Side-chain swaps in a minibinder against a Brevundimonas DUF3828 protein

The starting design is a 67-residue minibinder that rests its third helix against a DUF3828 domain-containing protein from Brevundimonas sp. All structures and outcomes here come from computation, and none from measurement.

Target sequence, possibly one domain of the protein: MKRLIAAALVAVAATACSPPAEAPAPAEQAEPAPADRRQAAYRAGEEGPEPFVRALFARYDAASPLPAGETPPPGREPLYGRTLNAMIGADARKAGGEVPFLNFDPVCGCQDGEIVLQSVEIAETAVNQVDARVVFTRDGREVRQVMKLEREGPMWRVADVIPEGERPLTERLLEVIG

Starting design: SPSAAEVIAYAERAMRVYEAGMIEQGIKMIEDFLKYDAGKGTKKQLSRLRVMLAVLQEILEILEEEE

Along binder helix 3, V51 lies against target L174, I177 and G178. Binder E58 and E61 form salt bridges with target R76 and R93, and binder E65 also pairs with R76. Among these glutamates, binder I59 rests on target A86, while binder I62 meets target R76, N85 and A86. From a binder loop, Y18 leans on target R82.

Each step makes one swap in the template, meaning the best design so far, and is judged against it. Swaps always name binder residues.

1. Following E65->H, the complex shows greatly impaired predicted binding. In the template, E65 lies along target R76 near the end of helix 3 and pairs with its positive charge. With histidine, the binder has no reliable placement, so its new contacts cannot be read. Histidine is mostly uncharged at neutral pH, which makes the loss of the salt bridge a likely cause. The template keeps E65.

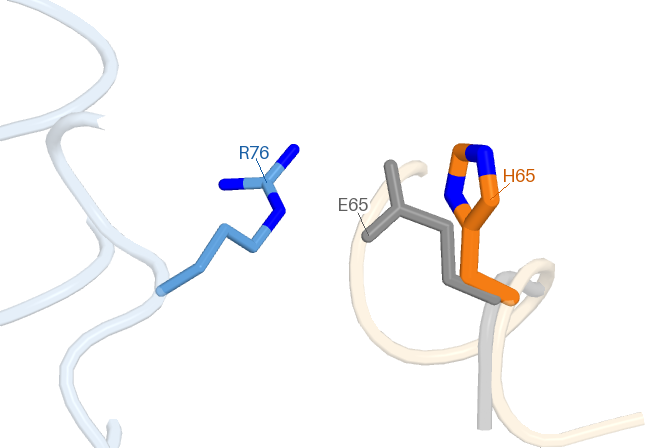
E65->H beside target R76, overlaid on the template's pose, with the old side chain gray, the new one orange and target residues blue. Only one of the repeated predictions is pictured each time, with dashes for its possible hydrogen bonds; only those that persist from model to model count as bonds in the text.

2. The verdict on I62->L is that it strongly destabilizes predicted binding. I62 fits against target R76, N85 and A86, whereas the leucine variant cannot be docked with any certainty. The side chains have the same size and similar hydrophobicity, but isoleucine branches at the beta carbon and leucine one carbon farther out. This suggests that the site is sensitive to shape. I62 stays.

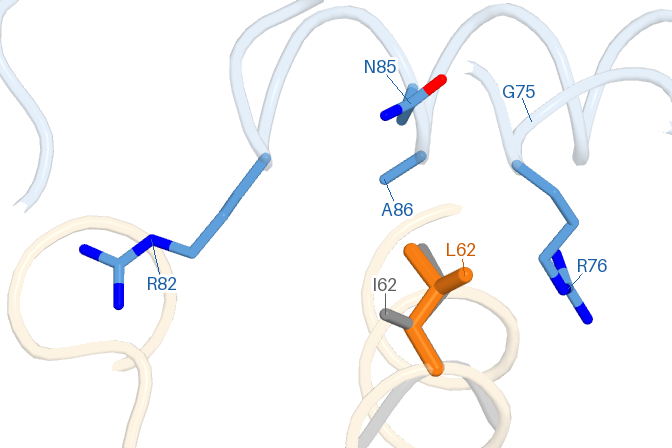
I62->L among target G75, R76, R82, N85 and A86.

3. If the binder acquires E61->D, the complex is expected to be less stable. E61 reaches target R76 and R93, while the aspartate variant's position on the target is uncertain. Aspartate keeps the negative charge on a chain one methylene shorter, so the carboxylate may fall short of the arginines. The swap is dropped.

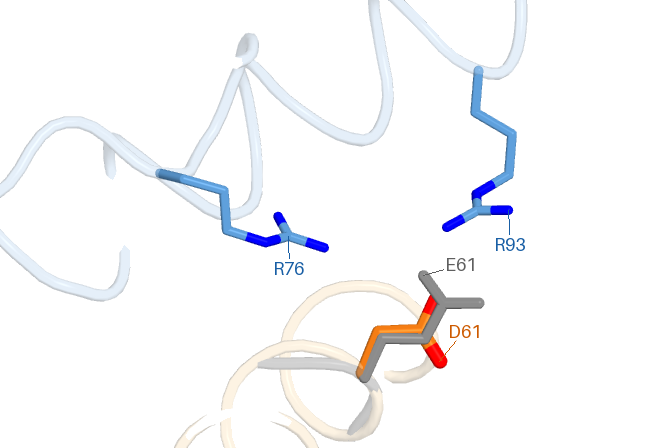
E61->D with target R76 and R93, overlaid on the template's pose.

4. The E58->H variant falls far below the template in predicted binding. E58 does double duty, pairing with target R76 and R93 while lying over A86 and G89 on a target helix. No dependable arrangement emerges for the variant. A largely neutral ring probably replaces neither the charge nor the slender shape of glutamate, and E58 is retained.

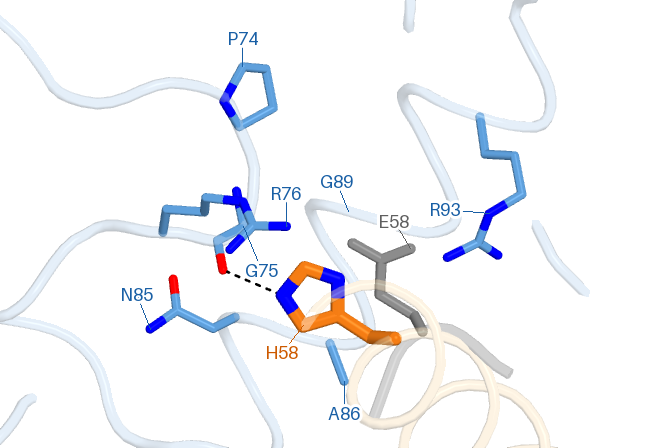
E58->H with nearby target residues, including R76, A86, G89 and R93.

5. Following I59->V, predicted binding is essentially unchanged. Isoleucine rests on target A86, and valine, one carbon smaller, only grazes it. Since loosening this contact costs so little, isoleucine seems to contribute only modestly here. With no clear gain, the template keeps I59.

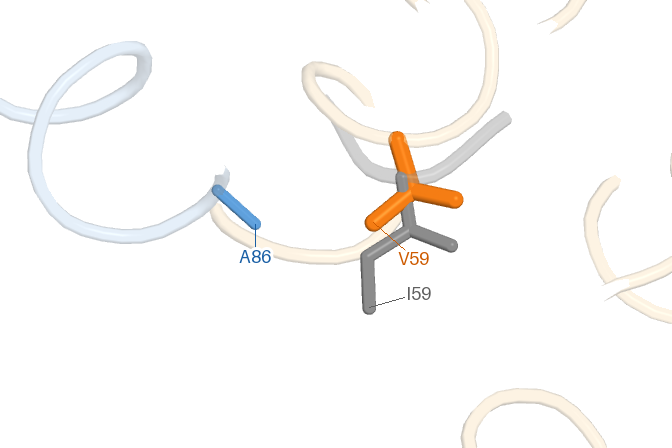
I59->V next to target A86.

6. For E58->L, the computed verdict is a large loss of binding. Leucine could in principle cover target A86 and G89, but it cannot reproduce glutamate's salt bridges to R76 and R93, and the variant finds no convincing seat. Hydrophobic bulk of roughly the same size appears to be a poor substitute for charge. The template is unchanged.

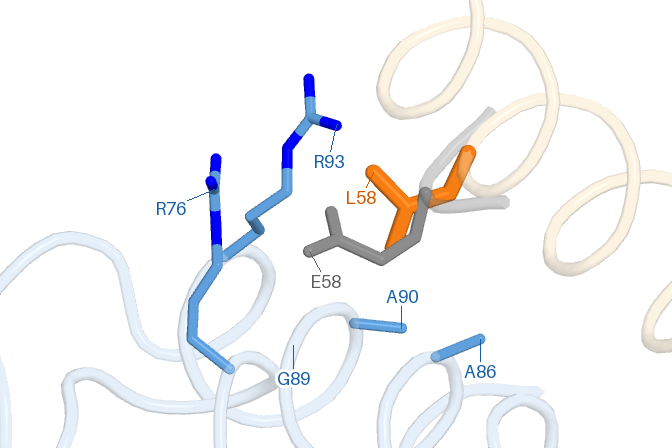
E58->L among target R76, A86, G89, A90 and R93.

7. With V55->G in the binder, the complex is predicted to be far less stable. V55 only brushes target A86, L174 and I177, and the glycine variant has no trustworthy placement, so the contacts alone do not explain so large a loss. Glycine favors helices poorly and may loosen helix 3, which presents most of the interface. Removing the side chain could also leave a gap. V55 stays.

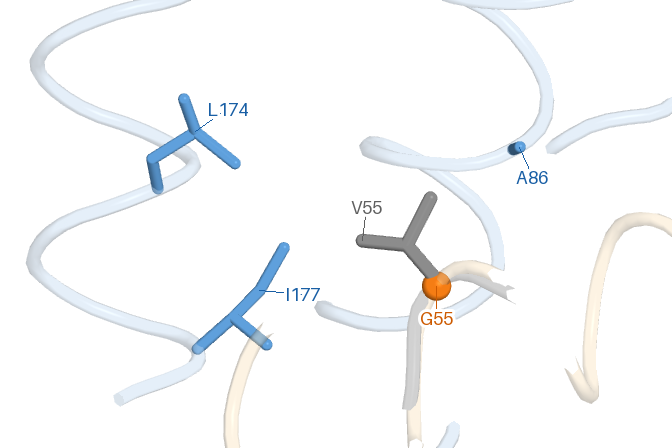
V55->G with target A86, L174 and I177, overlaid on the template's pose.

8. In modelled binding, the E58->I variant underperforms the template by a wide margin. Its binding geometry is unresolved, and isoleucine has no charge to offer target R76 and R93. It branches differently from leucine yet fares similarly, which points to the missing carboxylate as the shared problem. The swap is set aside.

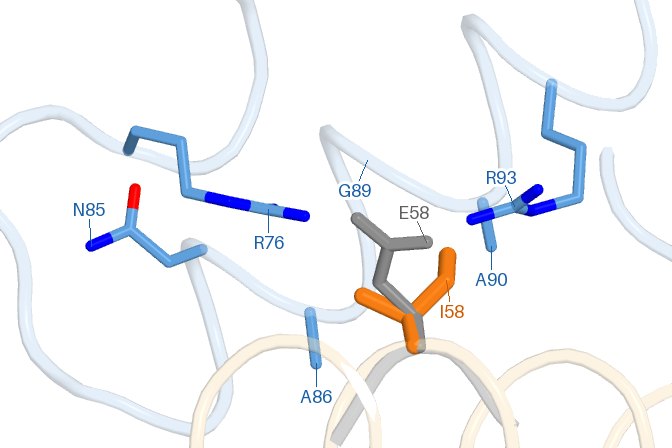
E58->I overlaid on the template's pose, near target residues including R76, A86, G89 and R93.

9. Following E58->A, computed binding is severely impaired. Alanine removes the group that pairs with target R76 and R93, along with much of the chain covering A86 and G89, and the binder again lacks a well-defined position. Because alanine is small and favors helices, crowding or helix disruption is an unlikely explanation. Glutamate's own interactions seem to be needed, so E58 remains.

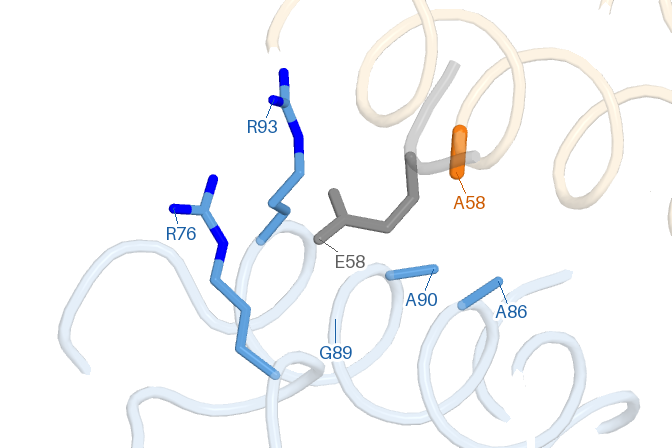
E58->A facing target R76, A86, G89, A90 and R93.

10. The swap I62->F is judged strongly destabilizing for predicted binding. Isoleucine's fit against target R76, N85 and A86 gives way to a complex too uncertain to interpret. Phenylalanine is also hydrophobic, but its broad, rigid ring may not suit that space. As with leucine, shape is the likely issue, and the template keeps I62.

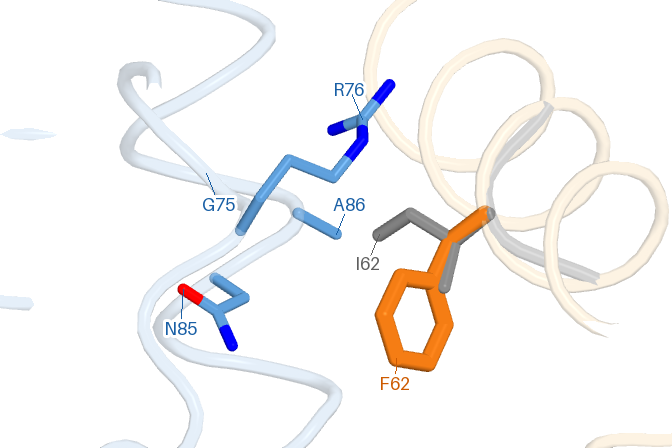
I62->F with target G75, R76, N85 and A86, overlaid on the template's pose.

11. Once the binder acquires I59->L, the complex is expected to be far more stable. Isoleucine meets only target A86, while leucine keeps that contact and also lies against target R82. Moving the branch outward plausibly puts more bulk within reach of the arginine, whose hydrocarbon stem can serve as a packing surface. That would also explain why isoleucine and valine, neither of which engages R82, perform alike. L59 enters the template.

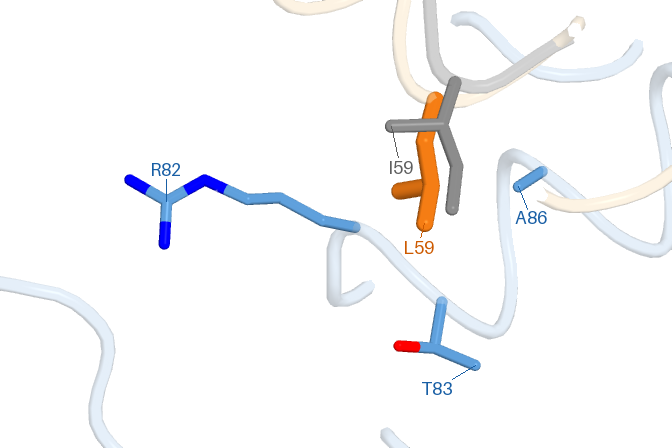
I59->L beside target R82, T83 and A86.

12. The Y18->K variant outperforms the template in predicted binding. Tyrosine in this binder loop leans on target R82, whereas lysine forms salt bridges with E150 and E152 on a target strand. Binder V55 also settles more closely onto target A86. The gain probably comes from matching a long, positive side chain to an acidic patch, perhaps helped by the closer packing. K18 is carried forward with L59.

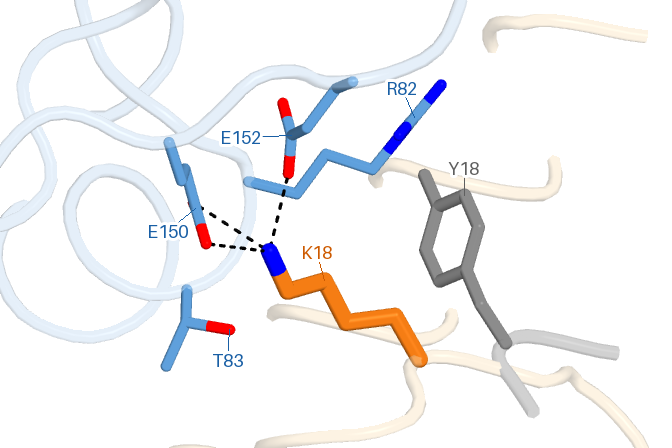
Y18->K with target R82, T83, E150 and E152.

13. Following I62->E, the complex shows much weaker predicted binding. In the current template, I62 touches target R82 as well as R76, N85 and A86. The glutamate variant cannot be placed reliably. Although the neighboring arginines might seem to invite an acid, this position appears to need nonpolar packing, and partly burying a carboxylate would cost it contact with water. I62 is kept.

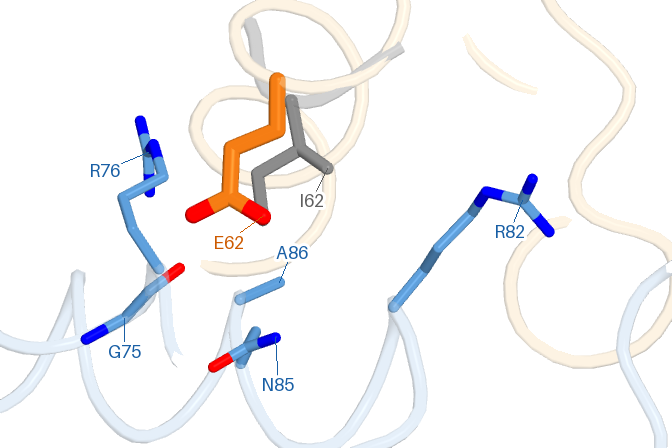
I62->E with target G75, R76, R82, N85 and A86, overlaid on the template's pose.

14. For I62->V, the prediction is a large destabilization of binding. Valine retains the contact with target R82 but loses those with R76, N85 and A86. It shares isoleucine's beta branch and is just one carbon smaller. Taken with the other swaps here, this suggests that the site needs isoleucine's length, branching and nonpolar character together. The template stands.

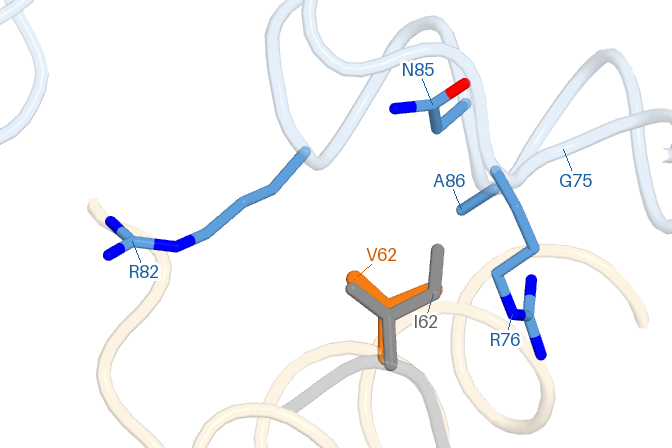
I62->V among target G75, R76, R82, N85 and A86.

15. Should the binder take on E58->R, the modelled complex is far less stable. Arginine still rests on target A86, but it brings a positive charge close to target R76 and R93, where glutamate forms salt bridges. Binder E61 also loses its bridge to target R76, and binder I62 loses its packing against the same residue. Repulsion is the likely cause, adding to the loss of the carboxylate common to every swap here. E58 stays.

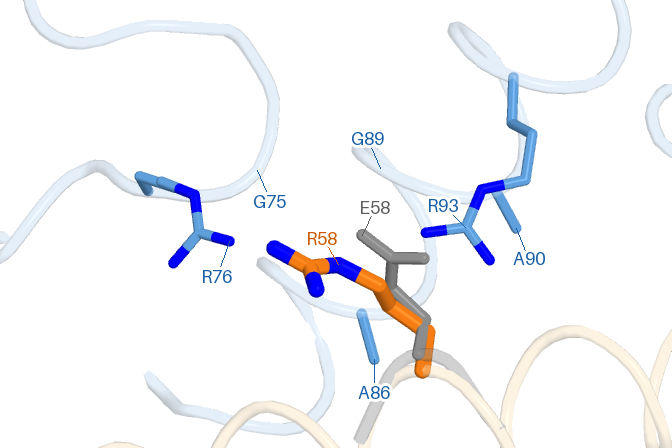
E58->R with nearby target residues, including R76, A86 and R93.

16. The V51->A variant surpasses the template in computed binding. Valine contacts target L174, I177 and G178, while alanine keeps L174 and I177 and gives up G178. The contacts offer no direct explanation for the gain. A smaller side chain may sit more easily against this end of the target, and alanine's stronger helix preference may steady helix 3. A51 joins the template.

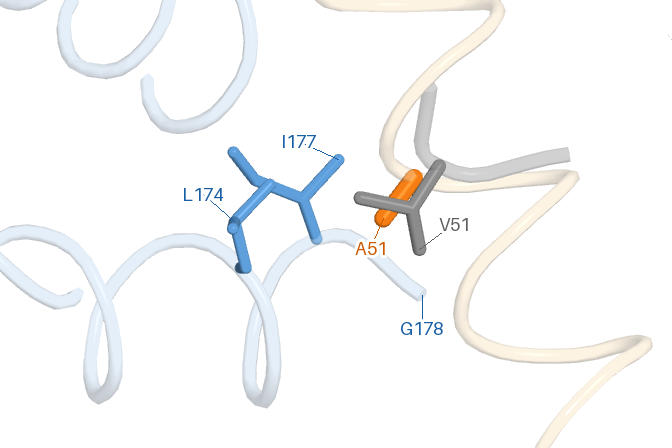
V51->A beside target L174, I177 and G178.

17. Following M52->Q, predicted binding stays about the same. Neither methionine nor glutamine makes a lasting contact with the target from this helix 3 position. Adjacent residues in a helix point about 100 degrees apart, so position 52 can miss a surface that position 51 touches, which probably explains the tolerance. The template keeps M52.

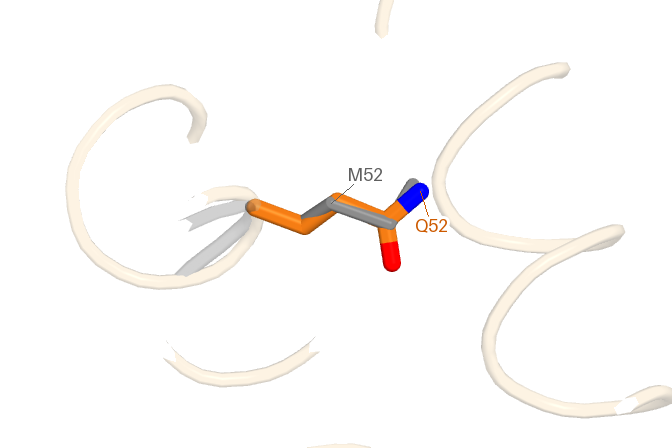
M52->Q, with no target residue near enough to be drawn.

The best design of the series combines Y18->K, V51->A and I59->L. It ranks far above the start in predicted binding, and its interface is modelled with confidence.

Final design: SPSAAEVIAYAERAMRVKEAGMIEQGIKMIEDFLKYDAGKGTKKQLSRLRAMLAVLQELLEILEEEE

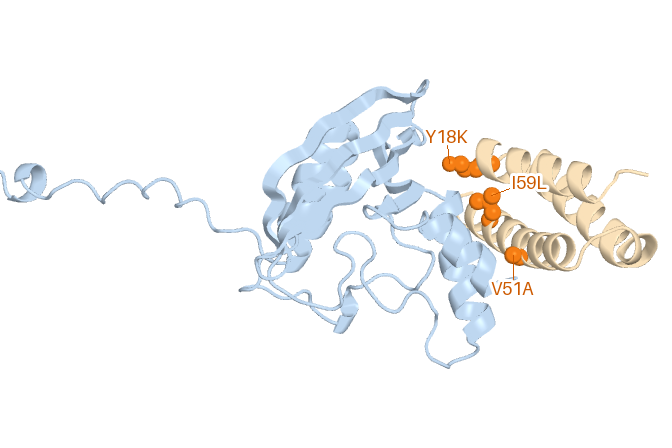
The whole final complex, with the target pale blue, the binder pale orange and the side chains that differ from the start as orange spheres.

Against this target, the predictions favor a helix that lays nonpolar side chains around target A86 and offers acids to the nearby arginines. In the final design, binder E58 pairs with target R76 and R93, binder E61 with R93, and binder E65 with R76. Glutamate is preferred over every alternative tried at these positions. Binder E66 also pairs with target R82, and binder M15 meets target T83 through packing and a backbone hydrogen bond, though no swap tests either.

For packing, the predictions favor isoleucine at binder position 62, leucine at 59 to reach target R82 and A86, valine at 55 over target A86 and M87, and a small alanine at 51 against target L174 and I177. Outside the helix, they favor lysine at binder position 18, facing target E150 and E152. They argue against a neutral or positive side chain at binder position 58, a shorter acid at 61, histidine at 65, glycine at 55, and even conservative changes of size or branching at 62.